# Fitting a Minibinder to an Antitoxin Domain

How can a small helical protein cover a surface that is oily in some places and charged in others? Burying hydrophobic side chains is generally favorable, but polar groups that give up their water need new partners. Our target, an antitoxin Xre/MbcA/ParS-like toxin-binding domain-containing protein, presents both kinds of chemistry across its helices and an adjoining loop.

Target sequence: MKPSPFSTVPEMDALEFGYGPSFNARKVAEWMELDKKEVSRISAVAPASVRYDDHIPRAVRDRLEEIGSIANLVAQVFNGDVGKTALWFRASNPMLGDVSPRDMVRLGRHEKLRKSIRSAMASKVQLQTAP

Starting 64-residue minibinder: MSEEKKEALAIRFSFDLAQKHYISKKLREKYRKEAKKEGISNEETDEFLERYSESLDKLLEELK

A model of the two together, with the target as the first chain:
Amino acid sequence: MKPSPFSTVPEMDALEFGYGPSFNARKVAEWMELDKKEVSRISAVAPASVRYDDHIPRAVRDRLEEIGSIANLVAQVFNGDVGKTALWFRASNPMLGDVSPRDMVRLGRHEKLRKSIRSAMASKVQLQTAP
Amino acid sequence: MSEEKKEALAIRFSFDLAQKHYISKKLREKYRKEAKKEGISNEETDEFLERYSESLDKLLEELK
């Protein structure tokens, strides 16, 4: 959904995962193609406890919120371009050991990925603002 | 060579590649200089830029 003109406001929730009570944990898991075993491992809950309805375990919701936040952060790099964001997460990166950023999430390394993204963003912003 | 520094540079270069679709000679030289400060050779930088660009091209072909 593209509810506002692109020329006025970059989308902070460009992937439309929602915030707070409106957060859609299932959408994050589906967007990242995480199955229940992967979510169980990432969240440190039993596989049978993985669910996305009103009874979602706090650990599952918190981890998926973190993952969704990372995806939206990357979407900001691409000015809200959902296609480029998805492409970036799927592209194998030789310097990450030939895994994709999505693979890093599947392996439970999303915090490391976030740190690398923030470092890369800080360098890019510094270069644009320096004479 | 630090794995953390190498990963951070790879992420930054991948943002530019995914956004711009190509790397100019000027931009490539800038990346080489920055990577060399972290102990990454020009050959390693060039290999990354080439292989990552190939990954992007393959994915874009799949989306056509």

Every structure and every change in binding here comes from computation, not measurement. Each candidate makes substitutions in the incumbent, the best binder so far, and they carry forward only if the candidate replaces it.

## 1. Ala10→Ile and Leu59→Glu

True or false: these substitutions would favor binding relative to the starting design. True, by prediction, and this candidate becomes the incumbent.

In the binder's third helix, Leu59 lies against target Leu87, Arg90 and Ala91. Glutamate gives up Leu87 but forms a salt bridge with Arg90. In the first helix, Ile10 meets target Met95, as alanine does. The charge pair is a plausible explanation, although neither substitution is tested alone.

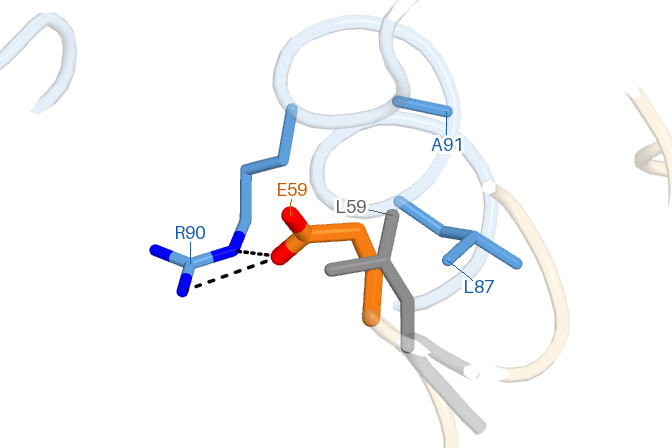
Leu59→Glu beside target Leu87, Arg90 and Ala91, with the old side chain gray, the new one orange and target residues blue. These views use one predicted model apiece and draw its polar contacts as dashes; the discussion ignores those that don't recur across predictions.

## 2. Ile10→Leu, Arg51→Tyr and Tyr52→Leu

Is this candidate worth synthesizing if we want tighter binding? No, it is predicted to bind worse.

Binder Arg51 trades its salt bridge with target Asp98 for a tyrosine hydrogen bond. Binder Tyr52 lies along the target loop from Ala91 to Pro94, which leucine only grazes. Position 10 keeps its contact, so suspicion falls on the third helix.

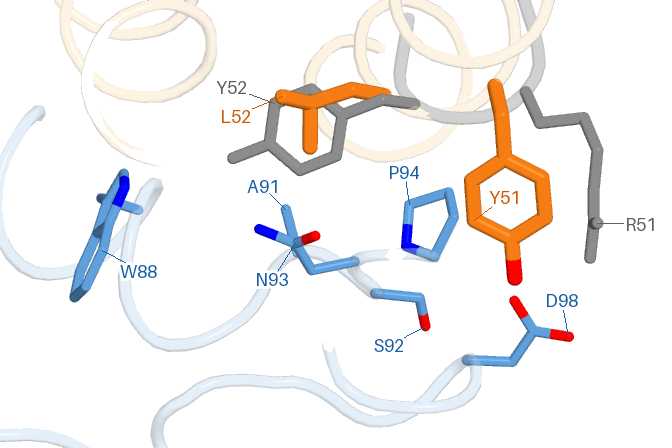
Arg51→Tyr and Tyr52→Leu near target Ala91 through Pro94 and Asp98.

## 3. Ile11→Tyr, Phe13→Tyr and His21→Gln

Assume we introduce all three. Is binding predicted to drop? No, it is predicted to rise, and they carry forward.

Binder Tyr11 retains isoleucine's contacts with target Trp88 and Leu96, exchanging Ala120 for Leu113 and Ser116. Its broad ring may fill this largely hydrophobic patch better. Binder position 13 has no lasting contact before or after, and loop position 21 remains marginal, though neither can be ruled out.

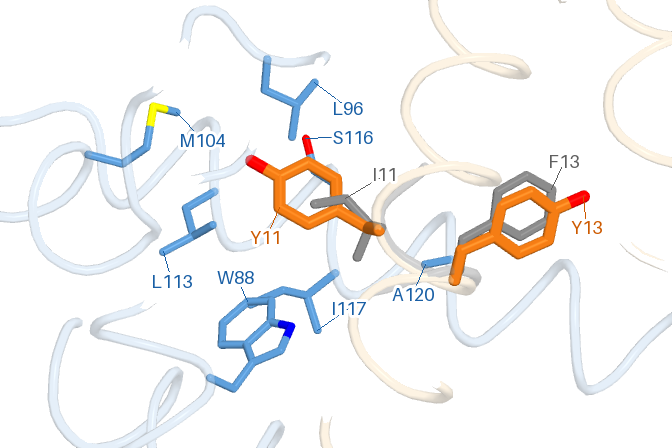
Ile11→Tyr and Phe13→Tyr, with target Trp88, Leu96, Leu113 and Ser116.

## 4. Glu7→Gln, Ala8→Asn and Ala18→His

What affinity change should we expect? A large predicted decrease.

Neutralizing binder Glu7 removes its salt bridge with target Lys112. Binder Ala18 nestles against target Phe78 and Trp88, whereas the bulkier, more polar histidine keeps only Phe78. A new hydrogen bond from binder Asn8 to target Ser119 apparently cannot compensate.

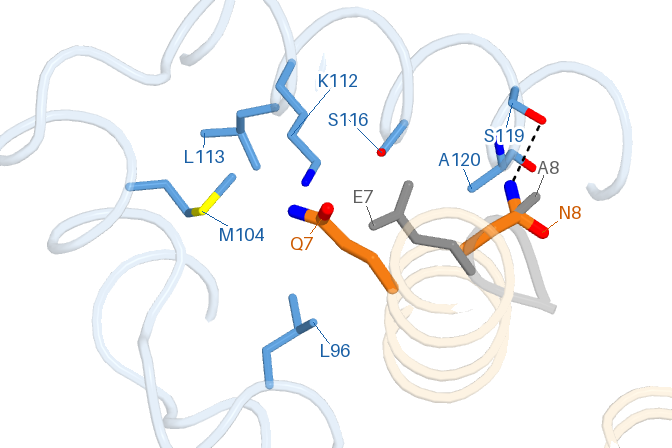
Glu7→Gln and Ala8→Asn near target Lys112, Ser116 and Ser119.

## 5. Ala8→Gln and Ser14→Trp

Might this candidate bind more poorly? Yes, much poorer binding is expected.

In the incumbent, Ala8 touches target Ser119, and Ser14 hydrogen-bonds to target Trp88. The candidate cannot be placed reliably, so we have no new contacts to read. Tryptophan removes serine's hydroxyl and may simply be too large.

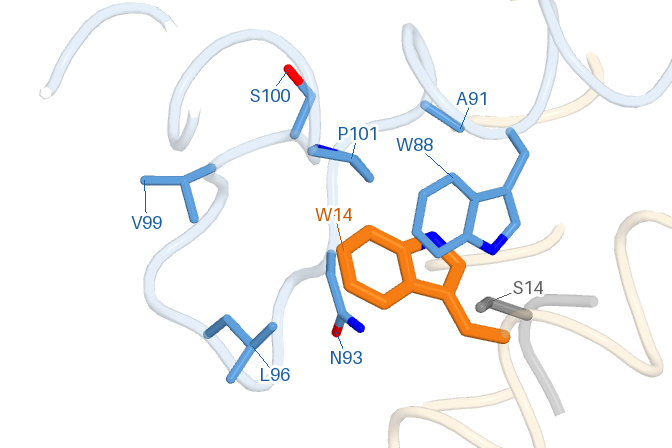
Ser14→Trp with target Trp88, Ala91, Asn93 and Leu96.

## 6. Gln19→Gly and Phe48→Tyr

True or false: this pair would improve on the incumbent. False; it is predicted to weaken binding.

Binder Gly19 preserves the backbone hydrogen bond to target Lys84 but has no side chain to rest on Phe78. Glycine also tends to destabilize helices. Binder position 48 keeps target Met95 but loses Pro94, so either substitution could contribute.

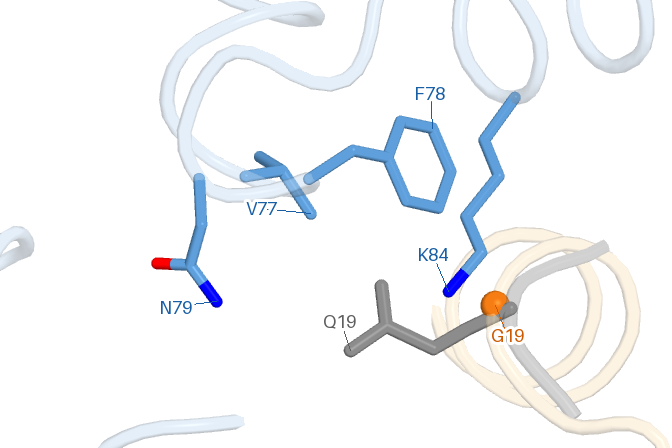
Gln19→Gly beside target Phe78 and Lys84.

## 7. Ile10→Ala, Gln19→Met and Leu56→Phe

Would this one be worth making for a tighter grip? No, its modelled binding is far worse.

Binder Ala10 adds a backbone hydrogen bond to target Asn93, and Met19 preserves glutamine's contacts. Binder Phe56, however, holds target Leu87 while losing Ala91. Elsewhere, binder Glu7 loses its hydrogen bond to target Ser116, and binder Ala18 leaves target Trp88. Perhaps the larger ring shifts how the helices sit.

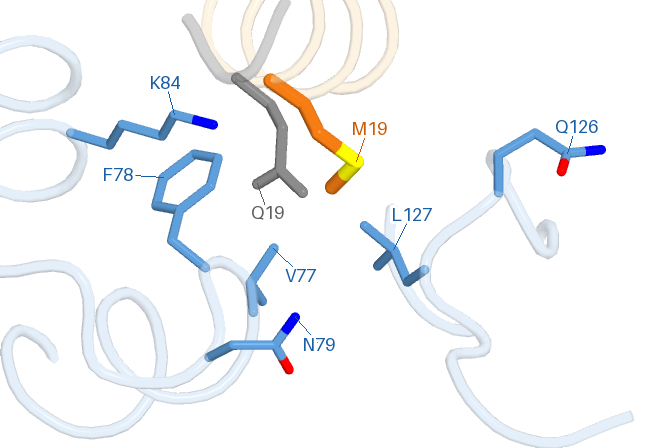
Gln19→Met near target Val77, Phe78 and Lys84.

## 8. Ile10→Val, Glu34→Phe and Glu59→Arg

Suppose we make these changes. Does predicted binding fall? Yes, sharply.

Binder Arg59 places a positive charge beside target Arg90. It finds a hydrogen bond to that residue's backbone, but the salt bridges from binder positions 59 and 62 both disappear, a likely cost. Binder Val10 also loses target Leu96, while Phe34, in the binder's second helix, settles against target Leu127.

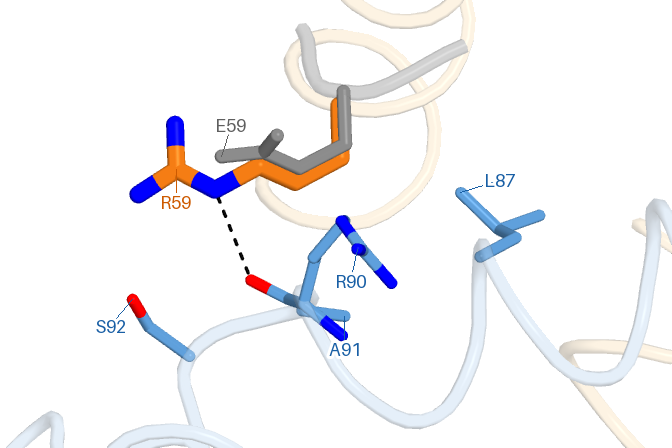
Glu59→Arg beside target Arg90 and Ala91.

## 9. Phe48→Lys and Glu59→Leu

How is affinity expected to change? It should decrease greatly.

Restoring binder Leu59 recovers target Leu87 and Ala91 but sacrifices the Arg90 salt bridge. Binder Lys48 still reaches target Pro94 and Met95, though a flexible, charged chain probably suits these nonpolar partners less well than a ring.

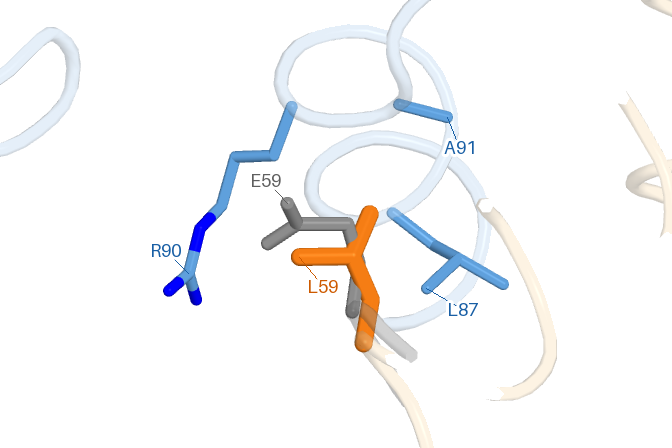
Glu59→Leu with target Leu87, Arg90 and Ala91.

## 10. Arg51→Phe and Tyr52→Phe

Could these phenylalanines weaken binding? Yes, that is the prediction.

Binder Phe51 touches target Ser92 and Pro94 but cannot pair with Asp98 as arginine does. Binder Phe52, lacking the hydroxyl, keeps target Ala91 and Ser92 but loses Asn93 and Pro94. As in candidate 2, we cannot separate the lost charge pair from the reduced loop coverage.

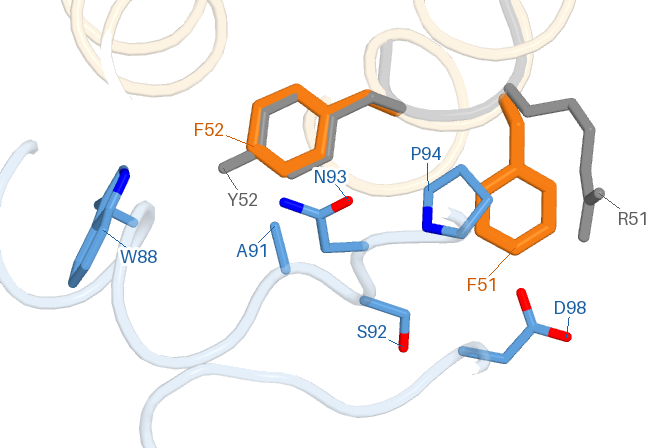
Arg51→Phe and Tyr52→Phe near target Ser92, Asn93, Pro94 and Asp98.

## 11. Ile10→Ala and Phe48→Tyr

True or false: together these would favor binding over the incumbent. True, in the computed comparison, and both are kept.

Binder Ala10 retains target Met95 and Leu96 and adds a backbone hydrogen bond to Asn93. Binder Tyr48 keeps both target Pro94 and Met95, and binder Lys6 and Leu9 now reach Met95 too. The smaller alanine may let the helix approach the loop more closely.

Notice that each substitution has already appeared in a losing candidate, 6 or 7. The accompanying changes evidently matter.

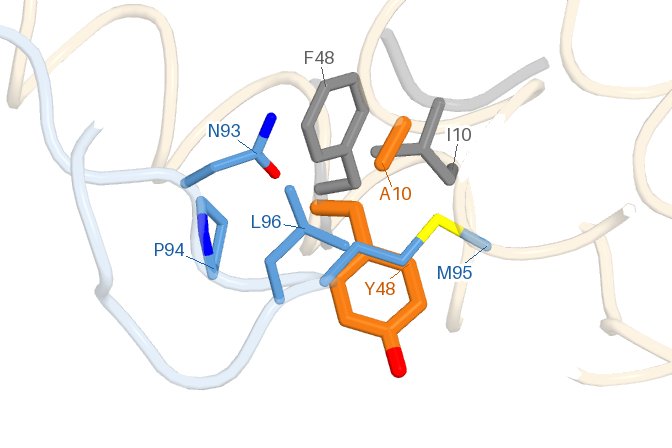
Ile10→Ala and Phe48→Tyr around target Asn93, Pro94, Met95 and Leu96.

## 12. Glu4→Ile and Phe15→Pro

Should we synthesize this candidate in pursuit of affinity? No, it is expected to bind far worse.

No dependable bound arrangement emerges. The incumbent's Glu4 has no stable target partner, but its Phe15 contacts target Val77, Phe78, Trp88, Ile117 and Ala120. Proline removes that ring and a backbone hydrogen-bond donor, probably disrupting the first helix.

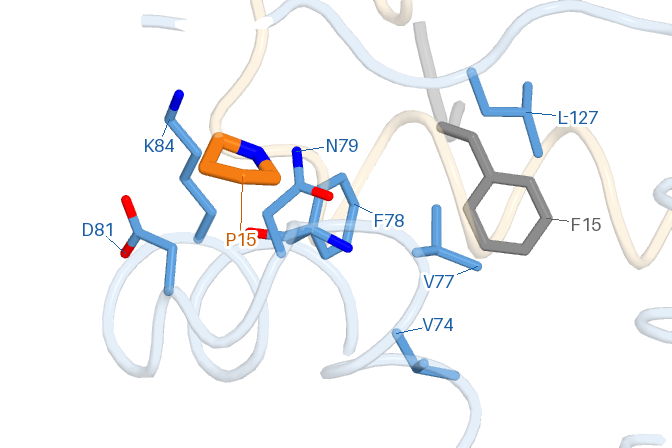
Phe15→Pro, laid onto the incumbent's pose, near target Val74, Val77 and Phe78.

## 13. Arg12→Lys, Tyr13→Leu and Phe15→Leu

Imagine these three in place. Is binding predicted to drop? No, it should stay about level, and the incumbent remains.

Binder position 12 loses its hydrogen bond to target Ser123. Binder Tyr13 by now hydrogen-bonds to target Asn93, whereas leucine merely brushes Met95. Binder Leu15 keeps only target Phe78 and Trp88. These losses do not explain a tie, though leucine may preserve the essential hydrophobic contact.

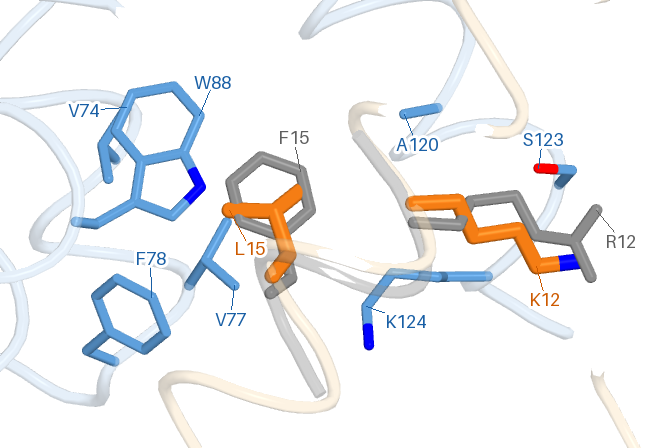
Phe15→Leu and Arg12→Lys with target Phe78, Trp88, Ala120 and Ser123.

## 14. Ile40→Arg and Glu59→Asp

What is the expected effect on affinity? A steep decrease.

Aspartate keeps the charge of binder Glu59 but may be too short to pair well with target Arg90. Arginine adds charge to a binder loop where Ile40 skims target Met95. With no trustworthy model of the complex, both explanations remain guesses.

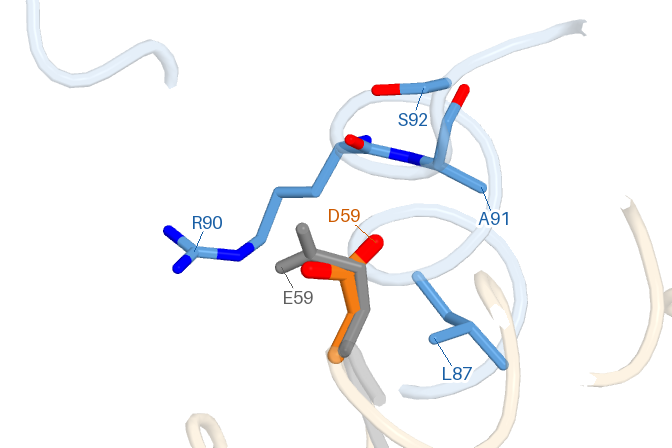
Glu59→Asp near target Leu87, Arg90 and Ala91.

## 15. Tyr11→Val and Tyr52→Ile

Might we expect poorer binding here? Yes, much poorer, the prediction says.

Binder Val11 keeps target Trp88 and Ser116 but exchanges Leu96 and Leu113 for Ile117 and Ala120. Binder Ile52 loses target Ala91 and Ser92, and binder Tyr13 parts from target Asn93. Short, branched side chains seem unable to span what the tyrosines cover.

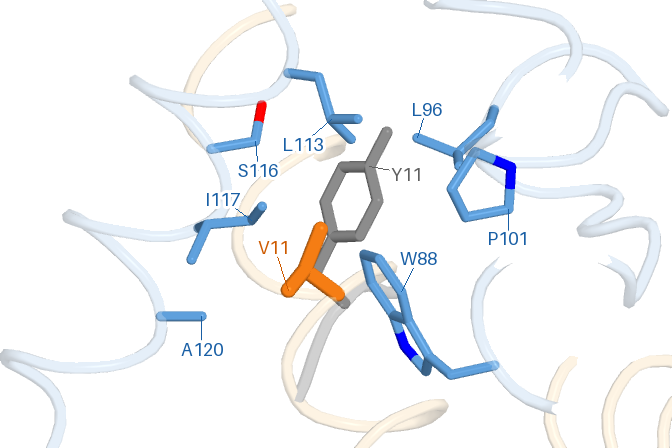
Tyr11→Val among target Trp88, Leu96, Leu113 and Ile117.

## 16. Tyr13→Phe, Asp16→His and Tyr52→Phe

True or false: this set would strengthen binding. False; predicted binding weakens greatly.

Binder Phe13 loses the hydrogen bond to target Asn93, and binder Phe52 loses target Ala91 and Ser92. Binder position 16, previously unengaged, gains a hydrogen bond to the backbone of target Gln126. The tyrosine hydroxyls probably matter, although histidine could bring its own cost.

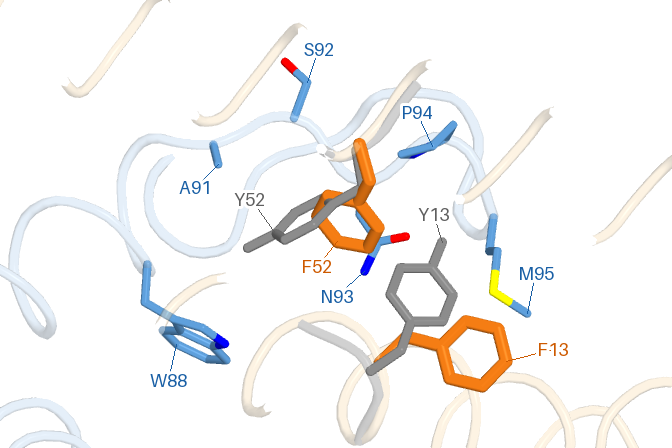
Tyr52→Phe and Tyr13→Phe along target Ala91 through Met95.

## What does this target want?

Candidate 11 is the overall best, with far better predicted binding than the start. It carries Ile11→Tyr, Phe13→Tyr, His21→Gln, Phe48→Tyr and Leu59→Glu, with position 10 back at alanine.

Final sequence: MSEEKKEALAYRYSFDLAQKQYISKKLREKYRKEAKKEGISNEETDEYLERYSESLDKELEELK

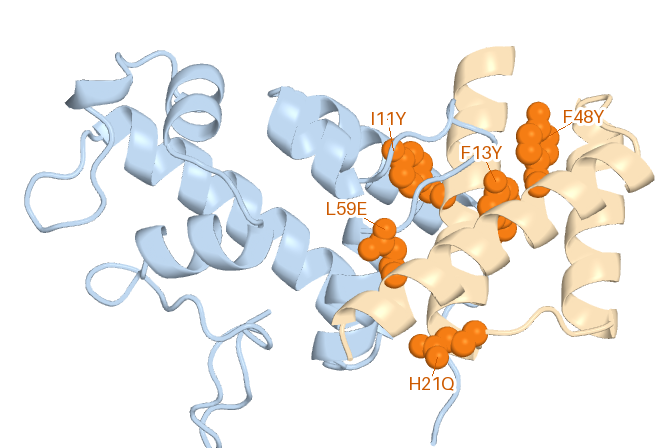
The final complex, with the target pale blue, the binder pale orange and side chains that differ from the start as orange spheres.

Because the substitutions come in groups, individual preferences remain inferences. On the binder's first helix, the predictions favor Tyr11 and a hydrophobic residue at 15, phenylalanine or perhaps leucine, against the patch around target Trp88. They also favor small residues at binder positions 10, 14 and 18, and keeping Gln19.

Along the target loop, the predictions favor binder tyrosines at 13 and 52 and an aromatic ring at 48, with Leu56 nearby. They favor complementary charges too: binder Glu7, Arg51 and Glu59 facing target Lys112, Asp98 and Arg90, respectively.

The predictions argue against neutralizing those charges, reversing or shortening Glu59, replacing Tyr52, adding bulk at 14 or 18, and putting proline or glycine in the first helix.